Mutating a nanobody against a DUF3540 domain-containing protein

The target, from Myxococcota and possibly one domain of a larger protein: MSDSSASSEGARGAHLAWAKGGTAELVSLADDAIVLRSTTPAPPGARLEATFEGRAVKIKSHGTHKEADGSFTLKGRLVDANRELRDALARVAQGVG

The starting nanobody, 126 residues long: DVQLVESGGGLVQAGGSLRLSCAASGFTFSTNNMYWGRQAPGKGREWVSGITGNGGFTAYASSVKGRFTISRDNAKNTLYLQMNNLKPEDTALYYCVKAVVPGGTVVDESDIKYYWGQGTQVTVSS

In silico complex, binder last:
């Protein structure tokens, strides 16, 4: 019964804003391999920066794939992430599914 | 040409709510991802929320997730931001933002340009 549309009140997924533009939702995290759904694209090799819960998030992009709805699936790797950030992101990613 | 006209700002007590609107013209609104940005006094611009052209996907800065809701009405060419449980740190000039993407293909991040509206002031008192 929960969210049937793009729910902003349902799962407390990790959402973040890119420093250079756009916003994203964390889809999955396994070790340093990270997948996000983003409102903006990023080319392979791009260094992406954001803030999550007061913590810096740095990601090296492996590129994006444009989805039919105009969002982008971004795959990449966490860079210089400490255990606390990884645990914070992992908790939310596991909660989303 | 492109016009983005924000409205709905004002003075509100902490814990209160406001709904911002952005009237868009000069481009095909329904196929463009749209964003809200803001600039607090003495700080740089920051990105608040984004929504895809058909409204099927939204995402937020972590600082506003759960409190703010972005939406759009493509029949009225209007973008909205519902702001609940406002805090003094939400005080800022709020901007409606559109990407300018050449060619319609996935581009280098450095090639993305953004058109920012004039902004609407939100002031949250404690």
């Amino acid at each position: 019964m929960s969210d049937s549309s793009a729910s902003s009140e349902g799962a407390r997924g990790a959402h973040l804003a890119w420093a250079k533009g756009g916003t994203a939702e964390l889809v999955s995290l396994a070790d340093d391999a990270i997948v996000l759904r983003s409102t903006t694209p990023a080319p392979p090799g791009a260094r992406l920066e954001a803030t999550f819960e007061g913590r810096a998030v740095k990601i090296k992009s492996h590129g994006t794939h444009k989805e039919a709805d105009g969002s982008f699936t971004l795959k990449g790797r966490l860079v210089d992430a400490n255990r606390e950030l990884r645990d914070a992101l992992a908790r939310v990613a596991q909660g989303v599914g | 040409d492109v016009q983005l006209v924000e409205s709905g700002g004002g003075l509100v007590q902490a814990g209160g709510s406001l709904r911002l609107s952005c009237a868009a013209s000069g481009f095909t609104f329904s196929t463009n991802n749209m964003y809200w940005g803001r600039q607090a006094p003495g700080k740089g611009r920051e990105w608040v929320s984004g929504i895809t052209g058909n409204g099927g996907f939204t995402a937020y800065a972590s600082s506003v997730k759960g409190r703010f809701t972005i939406s759009r009405d493509n029949a009225k060419n209007t973008l909205y931001l519902q702001m609940n449980n406002l805090k003094p740190e939400d005080t800022a000039l709020y901007y409606c933002v559109k990407a300018v993407v050449p060619g319609g293909t996935v581009v280098d991040e450095s090639d993305i340009k953004y058109y920012w509206g004039q902004g609407t002031q939100v002031t949250v008192s404690s």

The site is built mostly of target strands and loops, including H15 to E25, R37 to P43 and D69 to F72. The nanobody meets it with its three binding loops, CDR1 to CDR3, and part of its framework. Residues are numbered sequentially along each chain, without an antibody numbering scheme. All structures and changes in binding here come from computation, not experiment. Each design is made from, and compared with, the best so far, called the template.

What do G50S and Y114L do together? Binder G50, in CDR2, hydrogen-bonds through its backbone to target T23, while Y114, in CDR3, grazes target K20, G21, G22 and T40.

Result: The pair is expected to reduce affinity sharply, and no reliable binding pose emerges. A side chain at 50 may crowd the backbone bond, but either mutation could be responsible.

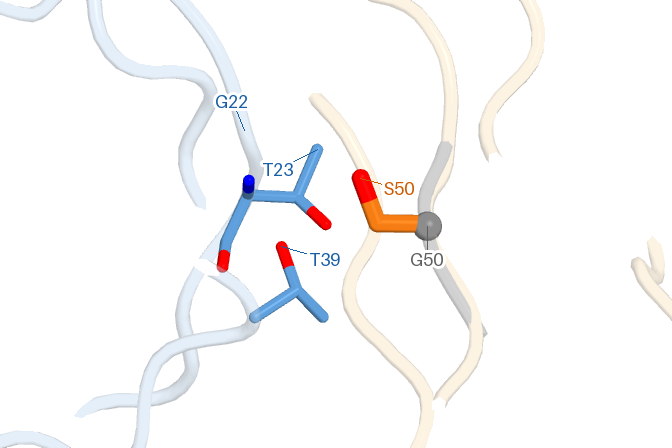
G50S laid onto the template's pose near target G22, T23 and T39, with old side chains in gray, new ones in orange and target residues in blue. Each close-up shows one of several predicted models, with close polar atoms joined by dashes; the discussion ignores those that don't recur across predictions.

How does CDR2 take G53K with A59T? Binder G53 only brushes target D69, whereas A59 packs against target T23 and A24 and makes a backbone hydrogen bond to T23.

Result: This design comes out far behind in the prediction, with no trustworthy placement. Branched threonine may fit poorly at 59, or the loop may need glycine's flexibility at 53.

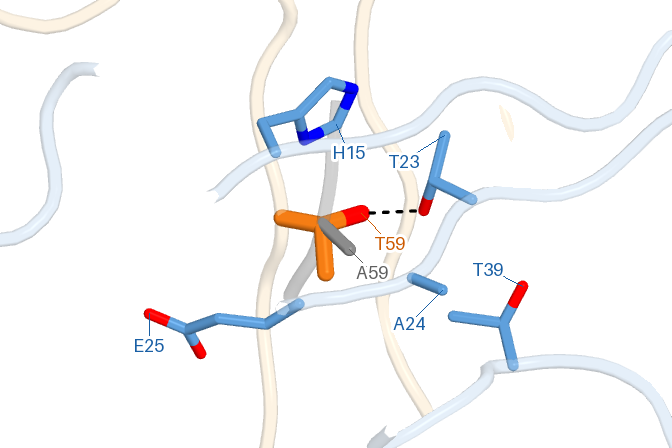
A59T beside target T23, A24 and E25.

What about A59R alone? It puts a long, charged side chain where alanine's methyl group meets target T23 and A24.

Result: The nanobody is much less likely to bind, by the model, and cannot be docked with confidence. Although acidic target E25 is nearby, this position probably has room only for something small.

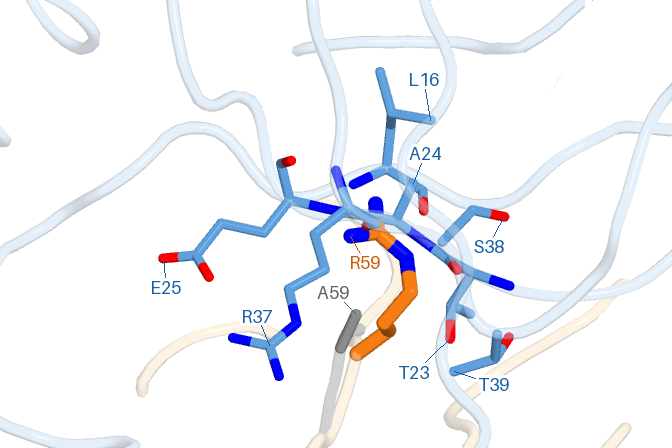
A59R laid onto the template's pose, among target T23 to E25 and R37 to T39.

What happens with G53R and F57S? Binder G53 sits at the fringe by target D69, while the F57 ring in CDR2 rests on target E25, R37, S38, T39 and S71.

Result: The modelled interaction gets much weaker, leaving no dependable pose. Serine cannot cover the ring's broad footprint, a plausible cause, though the arginine may contribute.

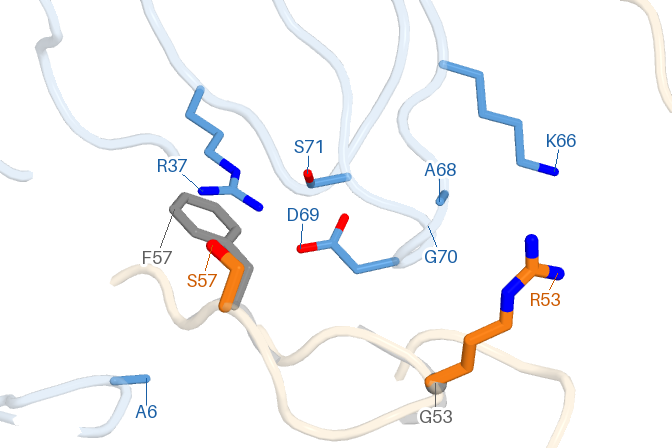
F57S and G53R laid onto the template's pose, with target R37, K66 and D69 to S71.

How do N54S and T58A fare? Both lie in CDR2, where N54 packs against target D69 and T58 hardly reaches target H15.

Result: The pair is predicted to stabilize the complex, and this design becomes the template. S54 hydrogen-bonds to the backbone of D69, A58 stays marginal, and binder D108 now meets target P43. Serine's short hydroxyl may suit the D69 loop better than an amide, but neither mutation is tried alone.

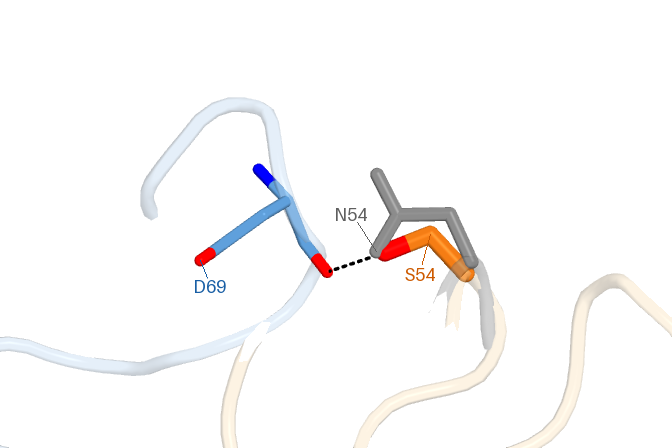
N54S next to target D69.

What follows from T52I with A58T? In CDR2, T52 hydrogen-bonds to the backbone of target D69 and packs on G70 and S71. Binder A58, which skims target H15, reverts to its starting identity.

Result: A large loss of affinity is expected. I52 touches D69 and S71 but has no hydroxyl for the hydrogen bond. Binder W47 also loses target K20, and D108 loses P43. Since the starting design accommodates T58, isoleucine is the likelier cause.

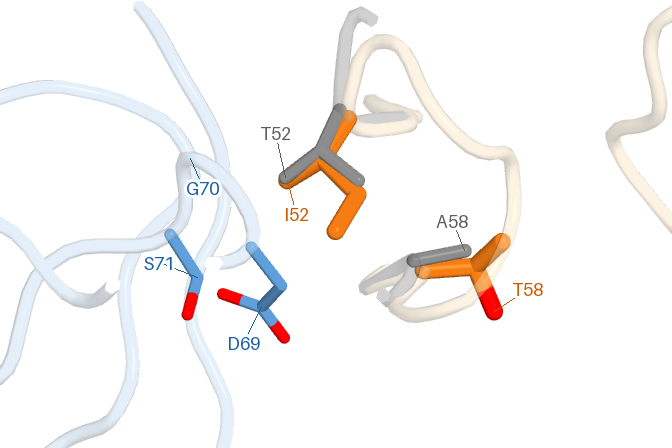
T52I and A58T, with target D69, G70 and S71.

What does Y35R do in CDR1? The tyrosine lies against target G22, T39 and T40 and hydrogen-bonds to the T39 backbone.

Result: The mutation is predicted to destabilize the complex severely, and no credible pose is found. Arginine can donate hydrogen bonds, but its flexible, charged chain probably cannot replace a flat ring on this uncharged patch.

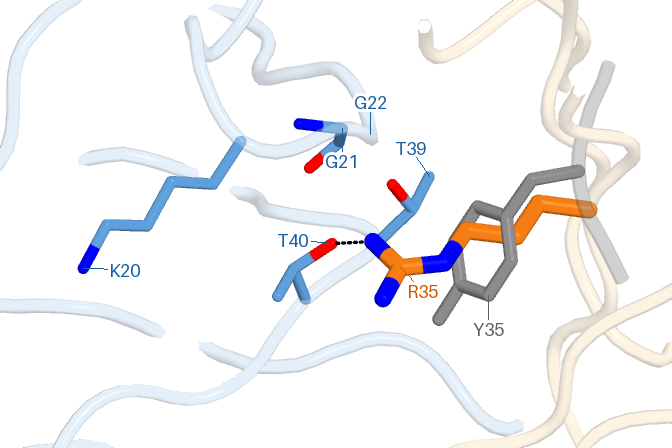
Y35R beside target K20 to G22, T39 and T40.

What about A99M in CDR3? The alanine has no consistent contact with the target.

Result: The modelled interaction gets stronger, so M99 joins S54 and A58 in the template. Methionine packs against target P41, and its longer nonpolar chain probably fills space that alanine leaves empty. Binder E109 gains a salt bridge with target K20 and a contact with A46, while D108 slips off P43.

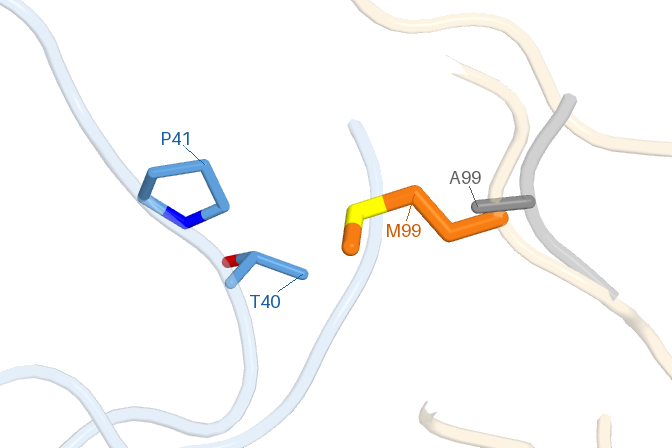
A99M with target T40 and P41.

How does CDR3 respond to D108S with Y114K? Binder D108 now barely reaches target P43, and Y114 packs against target G21.

Result: The design falls far behind in the prediction. S108 remains peripheral and K114 makes no lasting contact. Binder V101 gains packing on target P41 and F72, and G104 bonds to the K66 backbone, but T52 and S54 lose their hydrogen bonds to target D69, and Y60 its packing on H15. Losing the ring may unsettle the wider interface, though D108S could share the blame.

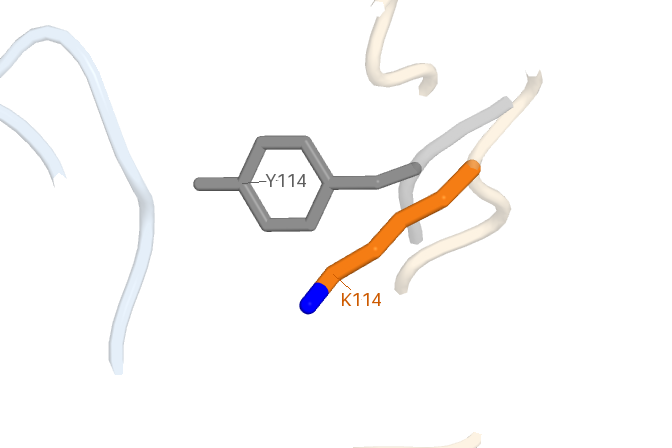
Close-up of Y114K, with the template laid onto the new pose.

What does Y114E do by itself? It puts an acid in place of the ring lying on target G21.

Result: Binding is much less likely, by the model. E114 finds no stable partner, the pose shifts, and binder E109 loses target A46. Glycine leaves the target backbone exposed, and a flat ring probably covers it better than the alternatives tried.

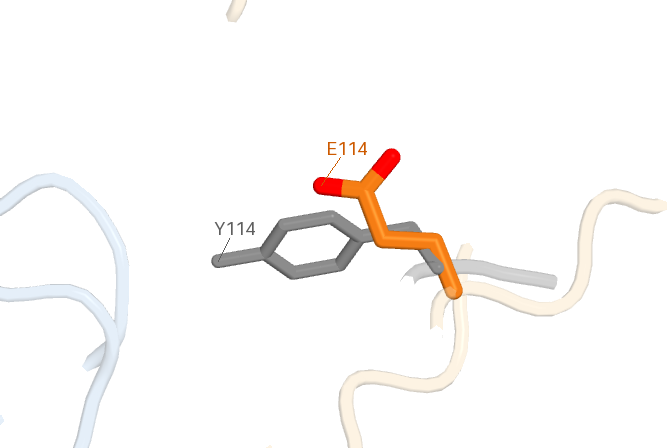
Close-up of Y114E, with the template laid onto the new pose.

What if A59R is combined with M99L? Binder A59 sits against target T23 and A24, and M99 against target P41.

Result: The combination is expected to reduce affinity greatly, and no convincing pose remains. A59R alone does the same on the starting design, so little can be learned here about leucine at 99.

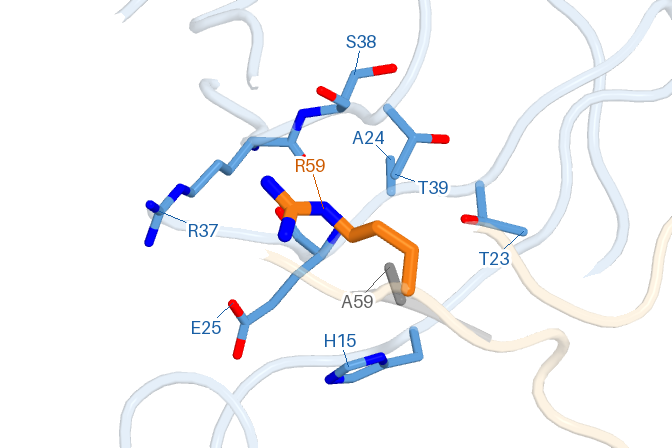
A59R laid onto the template's pose, near target T23 to E25 and R37 to T39.

How does T52N compare? The threonine bonds to the backbone of target D69 and nestles against D69, G70 and S71.

Result: The modelled interaction becomes far weaker, and the nanobody's placement is uncertain. Taken with T52I, this suggests that neither polarity nor branching is enough, and that the loop needs threonine's compact shape and hydroxyl together.

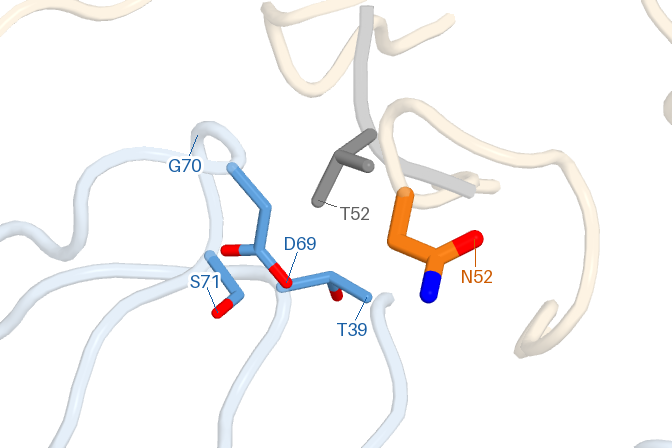
T52N with target T39 and D69 to S71.

What comes of Y35E with Y114A? Binder Y35 covers target G22, T39 and T40 and bonds to the T39 backbone, while Y114 covers target G21.

Result: The pair is predicted to destabilize the complex heavily, with no reliable pose. Both positions are sensitive to single mutations, so the loss of either ring might suffice.

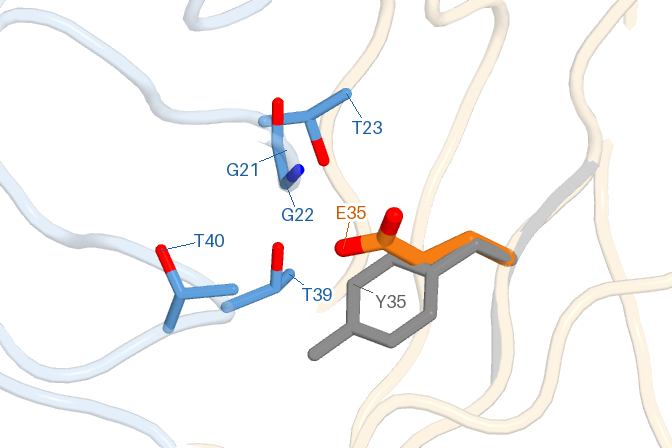
Y35E laid onto the template's pose, beside target G21 to T23, T39 and T40.

What does S54P do to CDR2? The serine hydrogen-bonds to the backbone of target D69.

Result: Proline comes out behind in the prediction. It packs on D69 but cannot donate a hydrogen bond, which probably explains the setback. Elsewhere, binder W47 bonds to the target A19 backbone, M99 moves from target P41 to G21, and V101 takes up P41, while V106 and E109 lose target P43 and A46, respectively.

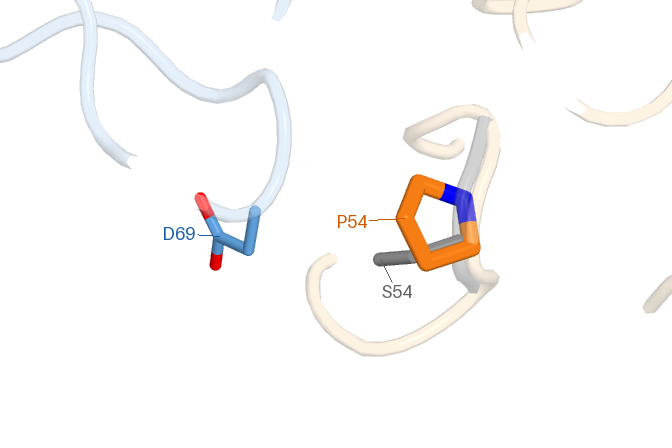
S54P next to target D69.

What happens with F57L alone? The phenylalanine spans target E25, R37 to T39 and S71.

Result: The nanobody is far less likely to bind, by the model, and has no well-defined pose. Leucine is also hydrophobic, so the ring's size and flatness appear to matter.

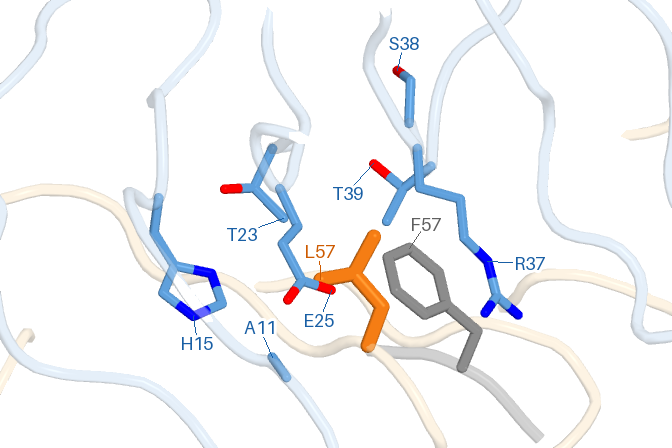
F57L among target T23, E25 and R37 to T39.

How does Y35R behave now that M99 is present? Binder Y35 still packs on target G22, T39 and T40 and bonds to the T39 backbone.

Result: Affinity is again expected to drop steeply, with no dependable pose. The extra packing from M99 apparently cannot make up for the missing tyrosine.

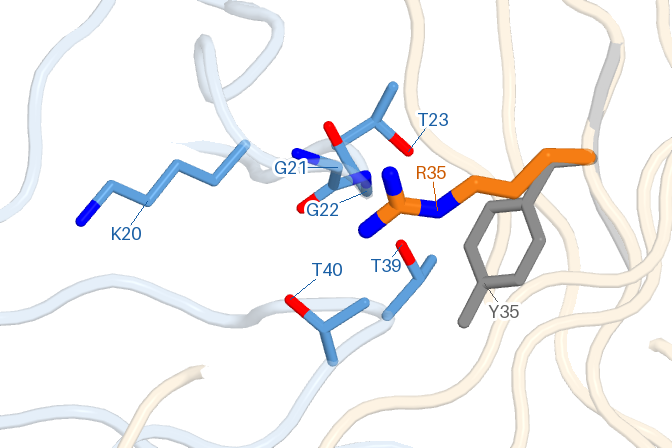
Y35R laid onto the template's pose, near target K20 to T23, T39 and T40.

What about E109L in CDR3? The glutamate forms a salt bridge with target K20 and touches target A46.

Result: The two designs come out about level in the prediction, and the template keeps E109. Leucine gives up the salt bridge but packs against target P43, A46 and L48, so nonpolar contact seems to offset the lost charge pair.

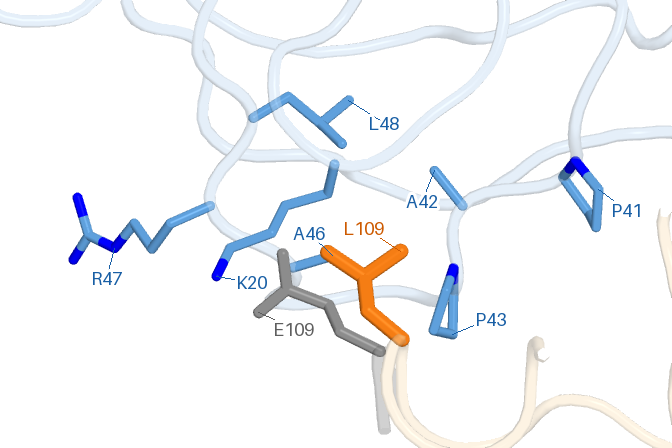
E109L with target K20, P43, A46 and L48.

What do G50Y and T52K do in CDR2? Binder G50 makes a backbone hydrogen bond to target T23, and T52 bonds to the target D69 backbone while packing on D69 to S71.

Result: The modelled interaction weakens drastically, and no credible pose is found. Both new side chains are much larger and probably crowd the interface, though their effects cannot be separated.

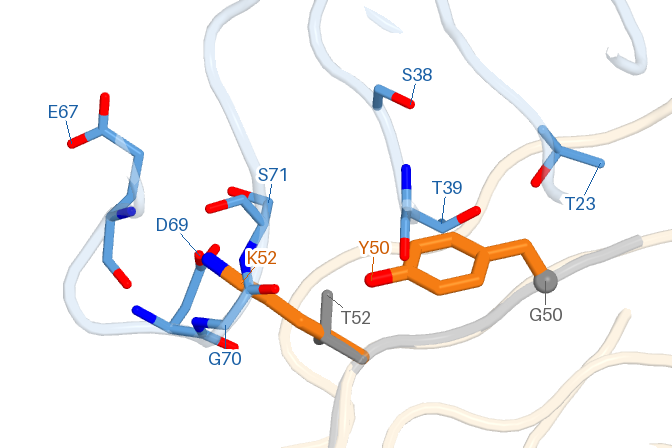
T52K and G50Y laid onto the template's pose, with target T23, T39 and D69 to S71.

The best design overall carries N54S, T58A and A99M. It comes out far ahead of the starting nanobody in the prediction, with a confidently modelled interface.

Its sequence: DVQLVESGGGLVQAGGSLRLSCAASGFTFSTNNMYWGRQAPGKGREWVSGITGSGGFAAYASSVKGRFTISRDNAKNTLYLQMNNLKPEDTALYYCVKMVVPGGTVVDESDIKYYWGQGTQVTVSS

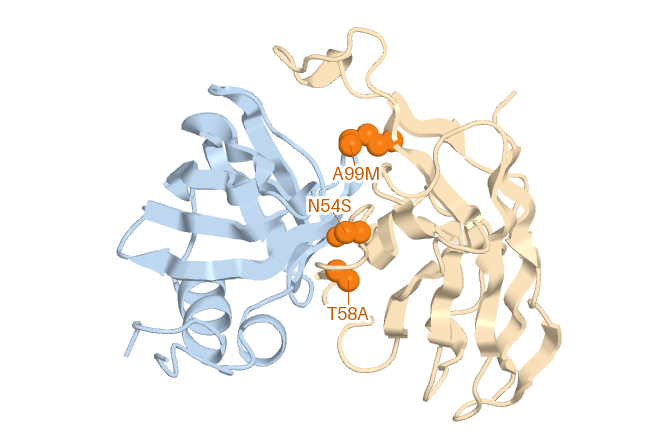
The final complex, with the target in pale blue, the binder in pale orange and side chains that differ from the start as orange spheres.

So what does this target want? The predictions favor aromatic side chains at three binder positions: Y35 on target G22, T39 and T40, F57 across E25 and R37 to T39, and Y114 on G21. Binder N33, W47, Y60, S62 and K65 also contribute contacts, but are never varied.

Elsewhere in CDR2, the predictions favor small residues. Alanine at 59 and probably glycine at 50 let the binder backbone reach target T23, although G50 and G53 are only ever changed alongside other mutations. Threonine at 52 and serine at 54 supply hydrogen bonds to the target D69 backbone. In CDR3, methionine at 99 is favored for reaching target P41, and 109 accepts either glutamate or leucine.

The changes to avoid, by the model, are charged replacements for Y35 or Y114, a smaller residue at 57, bulk at 59, and the loss of the hydroxyl at 52 or 54.